The target is an MmcQ/YjbR family DNA-binding protein.

Target sequence: MTGDEIRKIAFKIASQLPKSELDYPFGEDIPVFKVLGKVFMLSFDLQGQKVINLKVQPEHGEMLRDVYPSIRVGYHMNKRHWISVYEAEQIDANFIQDLVETSYELVSKTLTKAQKQILAIHQHT

Starting nanobody, numbered sequentially along the chain: QVQLVESGGALVQPGGSLRLSCAASGFTISDYRFRWYRQAPGKEREWVAGIHVSIGSISYEDSVEGRFTISRDDARNTVYLQMNSLKPEDTAVYYCAAANRFYTTGILAYWGQGTQVTVSS

Structure prediction before any mutation:
């Protein structure tokens, strides 16, 4: 997949997640997806390449970086909990969906009890 | 022992319906994400539908959207694929795959043995 294709698929998936909101807190060049105010994905251009940052479990992030050369430590993010996804031939749409959903769930676990209840109601409506 | 067992594959006529089951044992389905794949003779395995049980996210491949419905039954620890308006091109072995909700399906997935669906007049 090209970086453009990865970004397009990731944006479609992220926009469909419960209470997902697109924002531009760092300027128009850096789209940021949040769930109830917490960032779970951002996208930017780095040296002409489109890149997405996603939250991961640290051990899974290590495994991903070992297997996929296009997956690196999160650019300008906590290096243990975030990855950057670059363009690669070995990455498909289902793989991107897994990463975006995982990031969303990991971030959602950090929400307050009241916020988690808001998500549970939304998922059942 | 972690196991996935598909069932419900059969021979049906075009326009018919089937419900496939993916019964999980050795883990609780809420801790996992599930995908249905299919493989026709001489073709590559293709993704059909997915469910992330923990967050309730559901997705379909374009050619089956509107005809197939993925669902779950937590009490039976089972994921279903309801297939309506079946076509000859839906003929394949259908596989259920599961991965821990924090891992990608491509790296750490459990697979069932598959169930045959045949759609012919």
């Amino acid at each position: 997949m090209t970086g453009d294709e990865i970004r397009k698929i990731a944006f479609k998936i992220a926009s469909q997640l419960p209470k997902s909101e697109l924002d531009y807190p760092f300027g128009e060049d850096i789209p940021v997806f949040k769930v109830l105010g917490k960032v779970f994905m951002l996208s930017f251009d780095l040296q002409g390449q489109k890149v997405i940052n996603l939250k991961v479990q640290p051990e899974h992030g290590e495994m991903l970086r070992d297997v996929y050369p296009s997956i690196r430590v999160g650019y300008h993010m906590n290096k243990r909990h975030w990855i950057s996804v670059y363009e690669a031939e070995q990455i498909d749409a289902n793989f991107i969906q897994d990463l975006v959903e995982t990031s969303y769930e990991l971030v959602s676990k950090t929400l307050t009890k009241a916020q988690k209840q808001i998500l549970a109601i939304h998922q059942h409506t | 022992q972690v196991q996935l067992v598909e069932s419900g594959g059969a021979l049906v006529q075009p326009g018919g319906s089937l419900r496939l089951s993916c019964a999980a044992s050795g883990f609780t389905i809420s801790d996992y994400r599930f995908r249905w794949y299919r493989q026709a003779p001489g073709k590559e395995r293709e993704w059909v539908a997915g469910i992330h049980v923990s967050i309730g996210s559901i997705s379909y491949e374009d050619s089956v959207e509107g005809r197939f419905t993925i669902s779950r039954d937590d009490a039976r620890n089972t994921v279903y694929l309801q297939m309506n308006s079946l076509k000859p091109e839906d003929t394949a072995v259908y596989y259920c795959a599961a991965a821990n909700r924090f891992y990608t399906t491509g790296i750490l997935a459990y697979w069932g043995q598959g169930t045959q669906v045949t759609v012919s007049s």

The structures and outcomes described here all come from a computational model, so they are plausible predictions that no experiment has verified.

## Mutant 1: S59→D + T104→D + I107→M

In the starting binder, our first incumbent, S59 in CDR2 hydrogen-bonds to target Q97. In CDR3, T104 lies against target H60, F95, D98 and L99, and I107 against target L64 and Y68. If S59→D + T104→D + I107→M is made, binding to the target is likely to be far poorer.

The model cannot place this mutant reliably, and we keep the starting design. An aspartate at binder position 104 would put a negative charge beside target D98 and among hydrophobic side chains, which is a plausible cost. With three simultaneous mutations, however, we cannot assign the blame to any one.

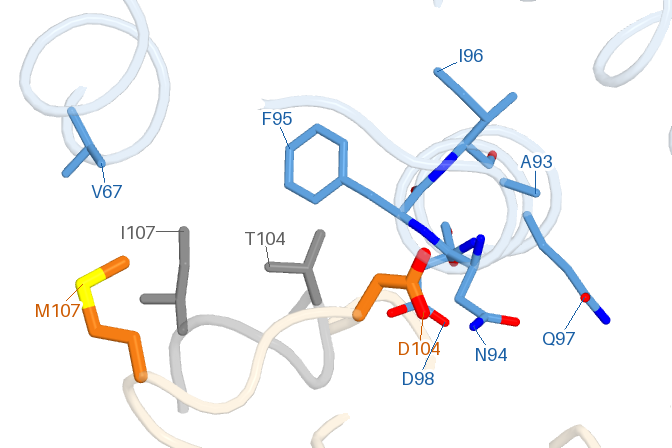
T104→D and I107→M are laid onto the starting pose near target V67, F95 and D98, with old side chains gray, new ones orange and target residues blue. These views use one predicted model apiece and draw its polar contacts as dashes; a bond that most other predictions lack is treated as absent in the text.

## Mutant 2: R35→K

Binder R35, in CDR1, forms a salt bridge with target D98, rests against target N94 and hydrogen-bonds to that residue's backbone. Against the target, the R35→K form is predicted to perform worse than the incumbent.

Lysine keeps the salt bridge and still touches and hydrogen-bonds to N94, though the backbone bond is no longer seen. Elsewhere, binder I107 loses contact with target Y68. Charge alone is apparently insufficient here, and arginine's broad guanidinium group may span the two partners better. R35 stays.

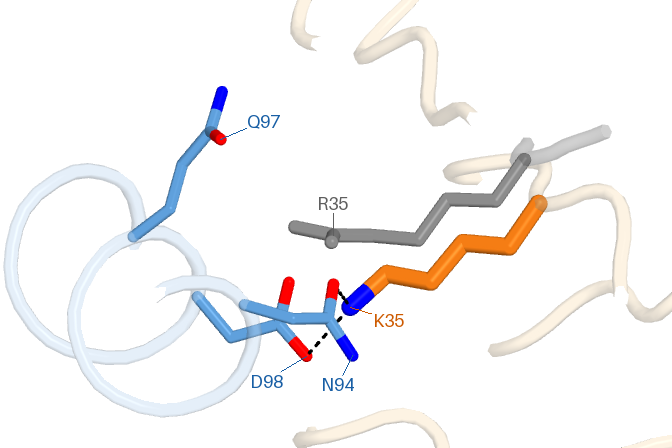
R35→K is shown with target N94, Q97 and D98.

## Mutant 3: R33→K

Binder R33, also in CDR1, forms salt bridges with target D98 and E101. It lies against D98 and hydrogen-bonds to that residue's backbone and to target T102. Versus the incumbent, the R33→K variant is probably the stronger binder.

Lysine retains only the D98 salt bridge and the T102 hydrogen bond, but the surrounding interface shifts. Binder H52, I55 and Y103 gain packing against target E105, L17 and Q57, respectively, and binder R101 is no longer close to the like charge of target K109. In exchange, binder F102 loses its backbone bond to target H60, and binder T104 leaves target F95. The slimmer side chain may let the loops settle better overall. We carry K33 forward.

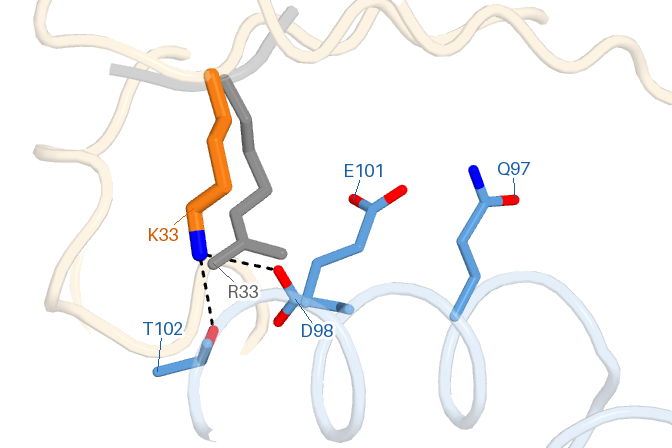
R33→K is shown with target Q97, D98, E101 and T102.

## Mutant 4: L108→F

In the new incumbent, L108 of CDR3 only grazes target H60. If L108→F is made, binding is likely to be much poorer.

No dependable bound structure emerges, so there are no contacts to explain the loss. Perhaps the rigid ring is hard to accommodate with the loop as it stands. The incumbent is unchanged.

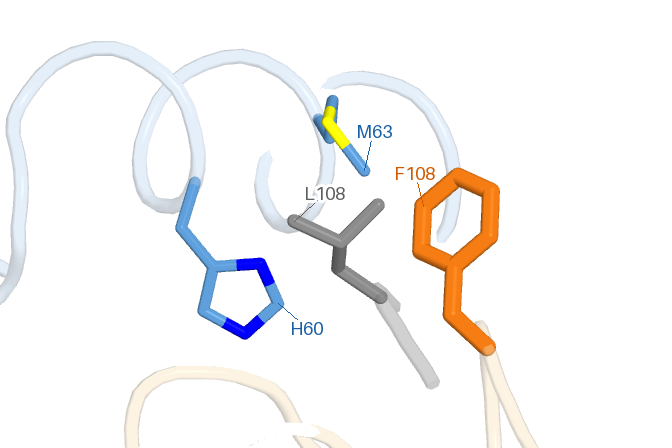
L108→F is shown beside target H60 and M63.

## Mutant 5: Y103→G

Binder Y103, in CDR3, rests against target Q57 and H60. The Y103→G form is expected to perform far worse against the target than the incumbent.

The model finds no convincing way to dock it. Glycine removes the whole aromatic side chain and makes the backbone more flexible, so either lost packing or a looser loop could be responsible. We keep the tyrosine.

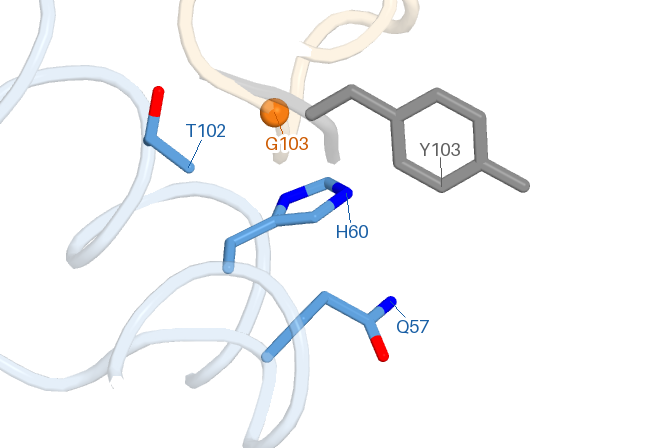
Y103→G is laid onto the incumbent's pose beside target Q57, H60 and T102.

## Mutant 6: R101→S

Binder R101, in CDR3, lies along target E105 and forms a salt bridge with it. Versus the incumbent, the R101→S variant is probably a much weaker binder.

Its position on the target becomes uncertain. Serine is short and neutral, so it presumably supplies neither the reach nor the charge that pairs arginine with this glutamate. R101 is retained.

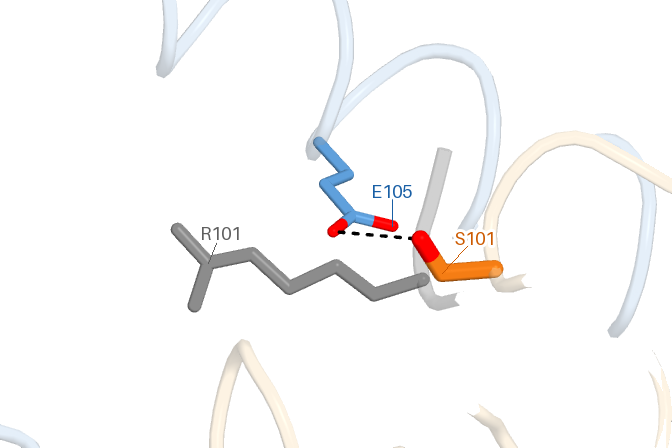
R101→S is shown next to target E105.

## Mutant 7: K33→N

Binder K33 makes a salt bridge to target D98 and a hydrogen bond to target T102. With K33→N, binding to the target is likely to be far poorer.

The complex cannot be modelled with confidence. Asparagine can form hydrogen bonds, but it is shorter than lysine and uncharged. Since both lysine and arginine support a defined interface, this position seems to need a long, positive side chain. K33 stays.

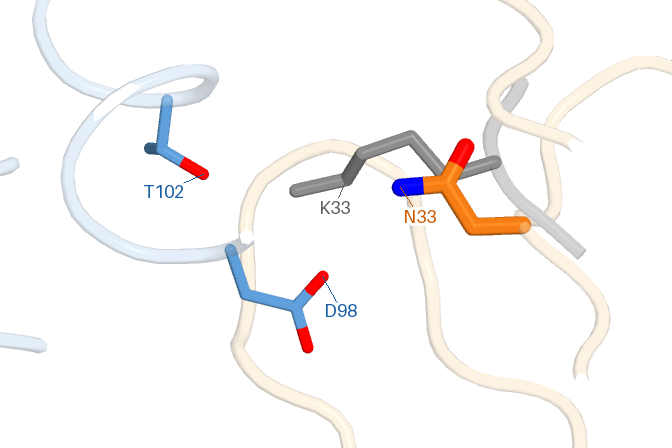
K33→N is shown with target D98 and T102.

## Mutant 8: S57→V

Binder S57, in CDR2, hydrogen-bonds to target E101. Against the target, the S57→V form is predicted to fare much worse than the incumbent.

Again, no reliable binding arrangement appears. Valine replaces the hydroxyl with a branched hydrocarbon group, which probably deprives the target carboxylate of a partner and may crowd it as well. We keep the serine.

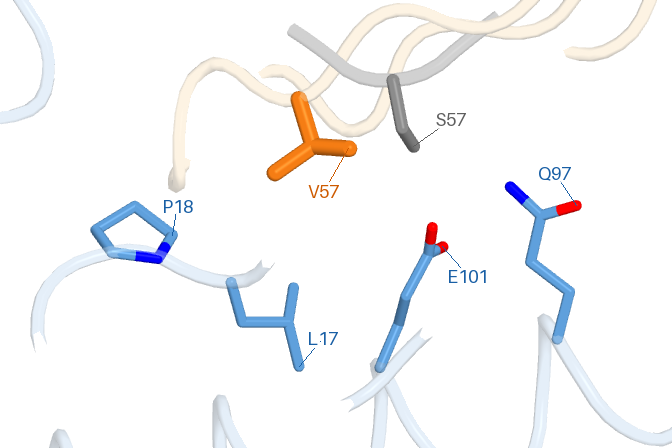
S57→V is shown among target L17, P18, Q97 and E101.

## Mutant 9: S30→R + G106→R + L108→F

Binder S30, in CDR1, has no persistent contact with the target. In CDR3, G106 just brushes target D98, and L108 does the same with target H60. Versus the incumbent, the S30→R + G106→R + L108→F variant is probably the stronger binder.

Binder R106 now lies against target Y68 and F95 and forms a salt bridge with target D92. Binder F108 meets target H60 and M63, while the intervening I107 gains contact with target V67 and Y68. Binder R30 finds no steady partner.

Notice that L108→F alone is strongly unfavorable in mutant 4, yet here it belongs to an improved design. One possibility is that R106 holds the loop where the ring can fit, although this mutant does not separate the individual contributions. All three mutations enter the incumbent.

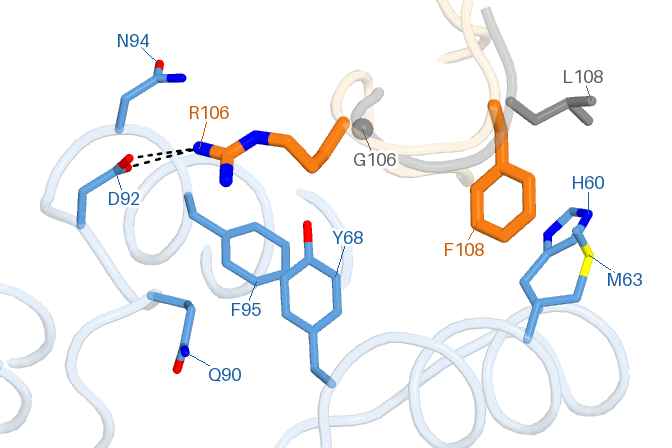
G106→R and L108→F are shown with target H60, M63, Y68, D92 and F95.

## Mutant 10: K33→R

Binder K33 still pairs with target D98 and hydrogen-bonds to target T102. If K33→R restores the starting residue, binding is likely to be poorer.

Arginine keeps both interactions, packs against D98 and regains the salt bridge to target E101. Binder T104 also gains contact with D98, and binder R106 a hydrogen bond to target N94. These additions do not explain the decline, and they warn us against equating more contacts with a better design. Lysine, now favored in two backgrounds, stays.

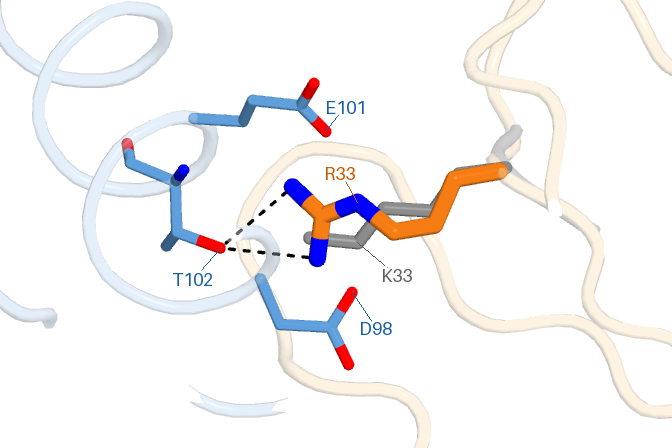
K33→R is shown with target D98, E101 and T102.

## Mutant 11: F108→R

The ring of binder F108 sits against target H60 and M63. The F108→R form is predicted to perform far worse than the incumbent.

Arginine still touches M63 but loses H60, while binder T104 gains contact with target D98. The likely problem is that a flexible, charged side chain, with no salt bridge to compensate, covers this histidine and methionine patch less well than an aromatic ring. We retain F108.

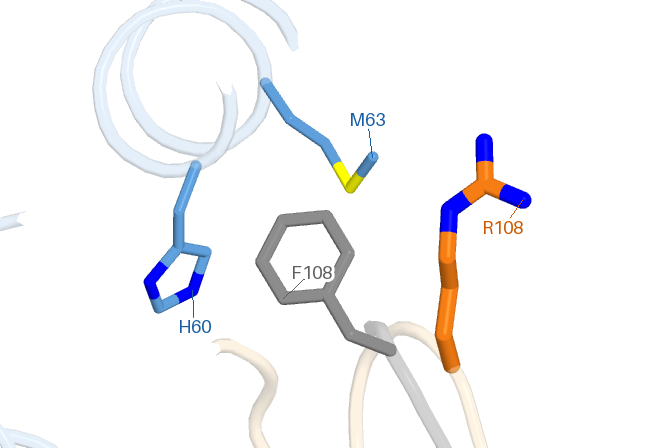
F108→R is shown beside target H60 and M63.

## Mutant 12: K33→N + S54→T + R101→Y

Binder K33 engages target D98 and T102. Binder S54, in CDR2, hydrogen-bonds to target E105, which is also the salt-bridge partner of binder R101. Versus the incumbent, the K33→N + S54→T + R101→Y variant is probably by far the weaker binder.

The model gives no trustworthy complex. Two positive charges facing an acidic helix disappear together, and K33→N is already damaging alone in mutant 7. That mutation could be enough, so we learn little about T54 or Y101 individually. None of the three is kept.

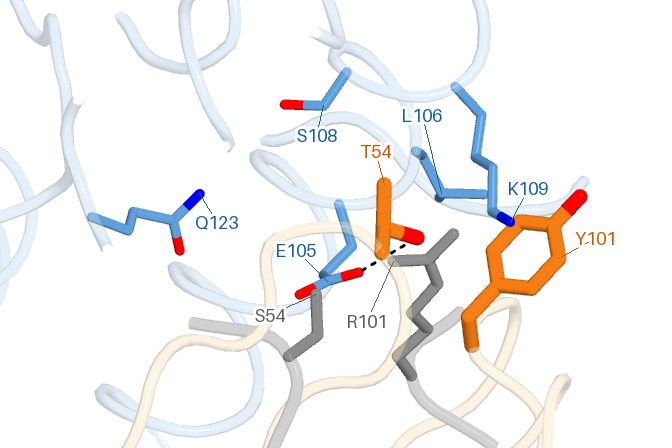
R101→Y and S54→T are shown near target E105, L106, K109 and Q123.

## Mutant 13: R106→H

Binder R106 contacts target Y68 and F95 and pairs with target D92. If R106→H is made, binding to the target is likely to be comparable.

Histidine keeps F95, lies against target N94 and D98, and hydrogen-bonds to N94. It gives up Y68 and the salt bridge, and binder I107 loses target V67 and Y68. The new interactions seem to offset the old, suggesting that the bridge to D92 is replaceable. With no clear gain, the incumbent keeps R106.

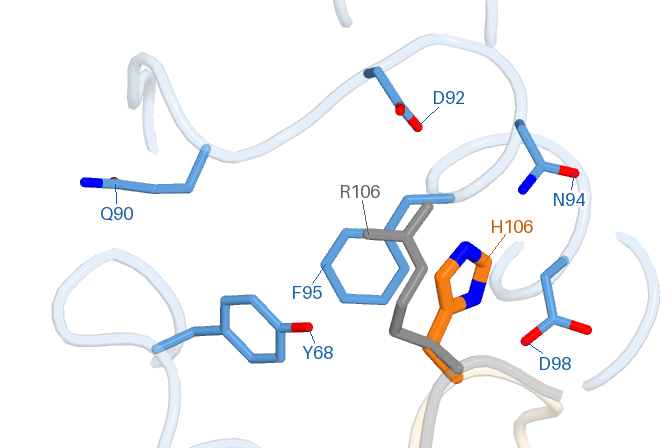
R106→H is shown with target Y68, D92, N94, F95 and D98.

## Mutant 14: Y103→A

Binder Y103 continues to lean on target Q57 and H60. Against the target, the Y103→A form is expected to do much worse than the incumbent.

Like the glycine mutant, it cannot be placed with any certainty. Alanine does not loosen a backbone as glycine does, so the two results together point to the missing tyrosine side chain as the likely cause. Y103 stays.

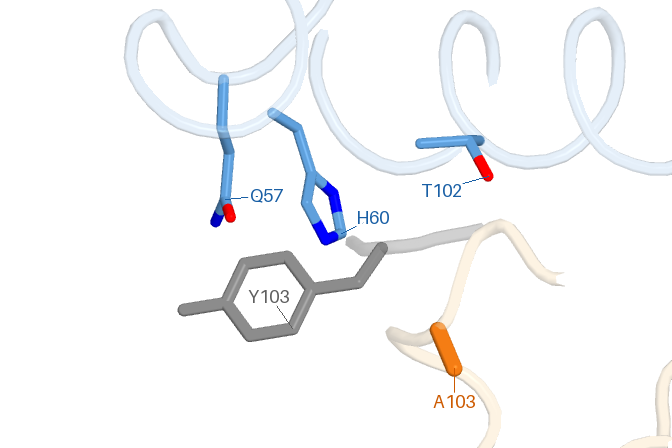
Y103→A is shown with target Q57, H60 and T102.

## Mutant 15: H52→N

Binder H52, in CDR2, sits against target E101 and E105 and hydrogen-bonds to the latter. Versus the incumbent, the H52→N variant is probably the stronger binder.

Asparagine gives up the ring's packing but hydrogen-bonds to both glutamates. Its compact amide may be better placed than an imidazole to donate to these carboxylates, which lie one helical turn apart. N52 is carried forward.

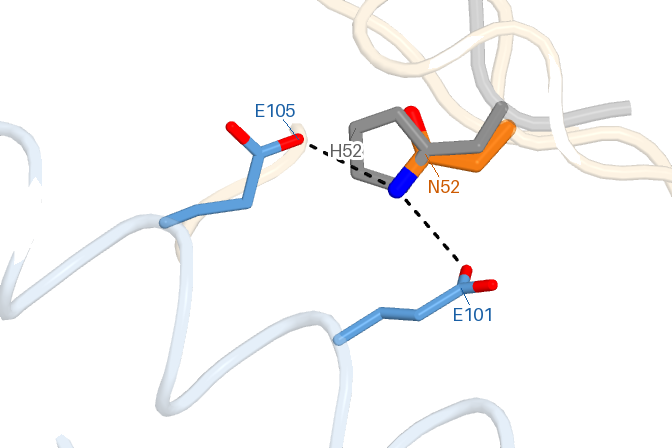
H52→N is shown with target E101 and E105.

## What the target wants

The best design overall is mutant 15, which carries S30→R + R33→K + H52→N + G106→R + L108→F. It is predicted to bind far better than the starting nanobody, and its interface is modelled with confidence.

Final sequence: QVQLVESGGALVQPGGSLRLSCAASGFTIRDYKFRWYRQAPGKEREWVAGINVSIGSISYEDSVEGRFTISRDDARNTVYLQMNSLKPEDTAVYYCAAANRFYTTRIFAYWGQGTQVTVSS

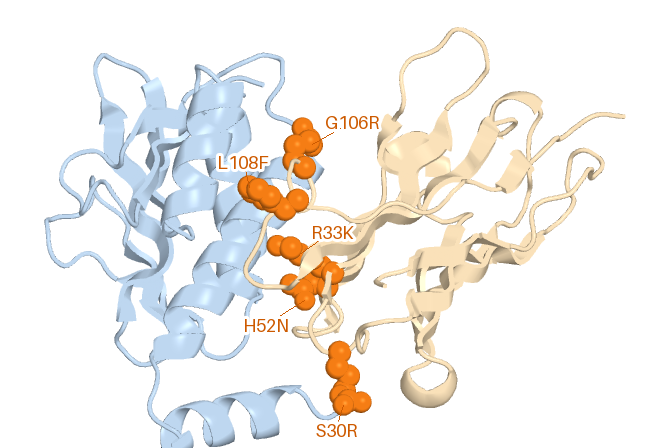
The whole final complex is shown with the target pale blue, the binder pale orange and the side chains that differ from the start as orange spheres.

The predictions favor a binder that meets the target's acidic helical face, D98, E101 and E105, with positive charges and hydrogen-bond donors. Binder K33 and R35 pair with D98, and binder R101 with E105. The choice of cation matters, with lysine preferred at position 33 and arginine at 35. Small polar binder residues complete the network: N52, S54 and S57 bond to the glutamates, T105 to target D98, and S59 to target Q97.

Around this polar center, the predictions favor aromatic side chains at binder position 103, against target Q57 and H60, and at 108, against target H60 and M63. F108 is supported only in the presence of R30 and either arginine or histidine at 106, both of which reach target F95. Binder W47, I55, F102, T104 and I107 add further packing, though none is tested alone, and any role for R30 is unexplained.

The changes to avoid, on these predictions, are short neutral residues at binder positions 33 and 101, a hydrophobic replacement for S57, truncation of Y103 and a positive charge at 108. New acidic residues facing the acidic helix also look risky, although that evidence comes only from a combined mutant.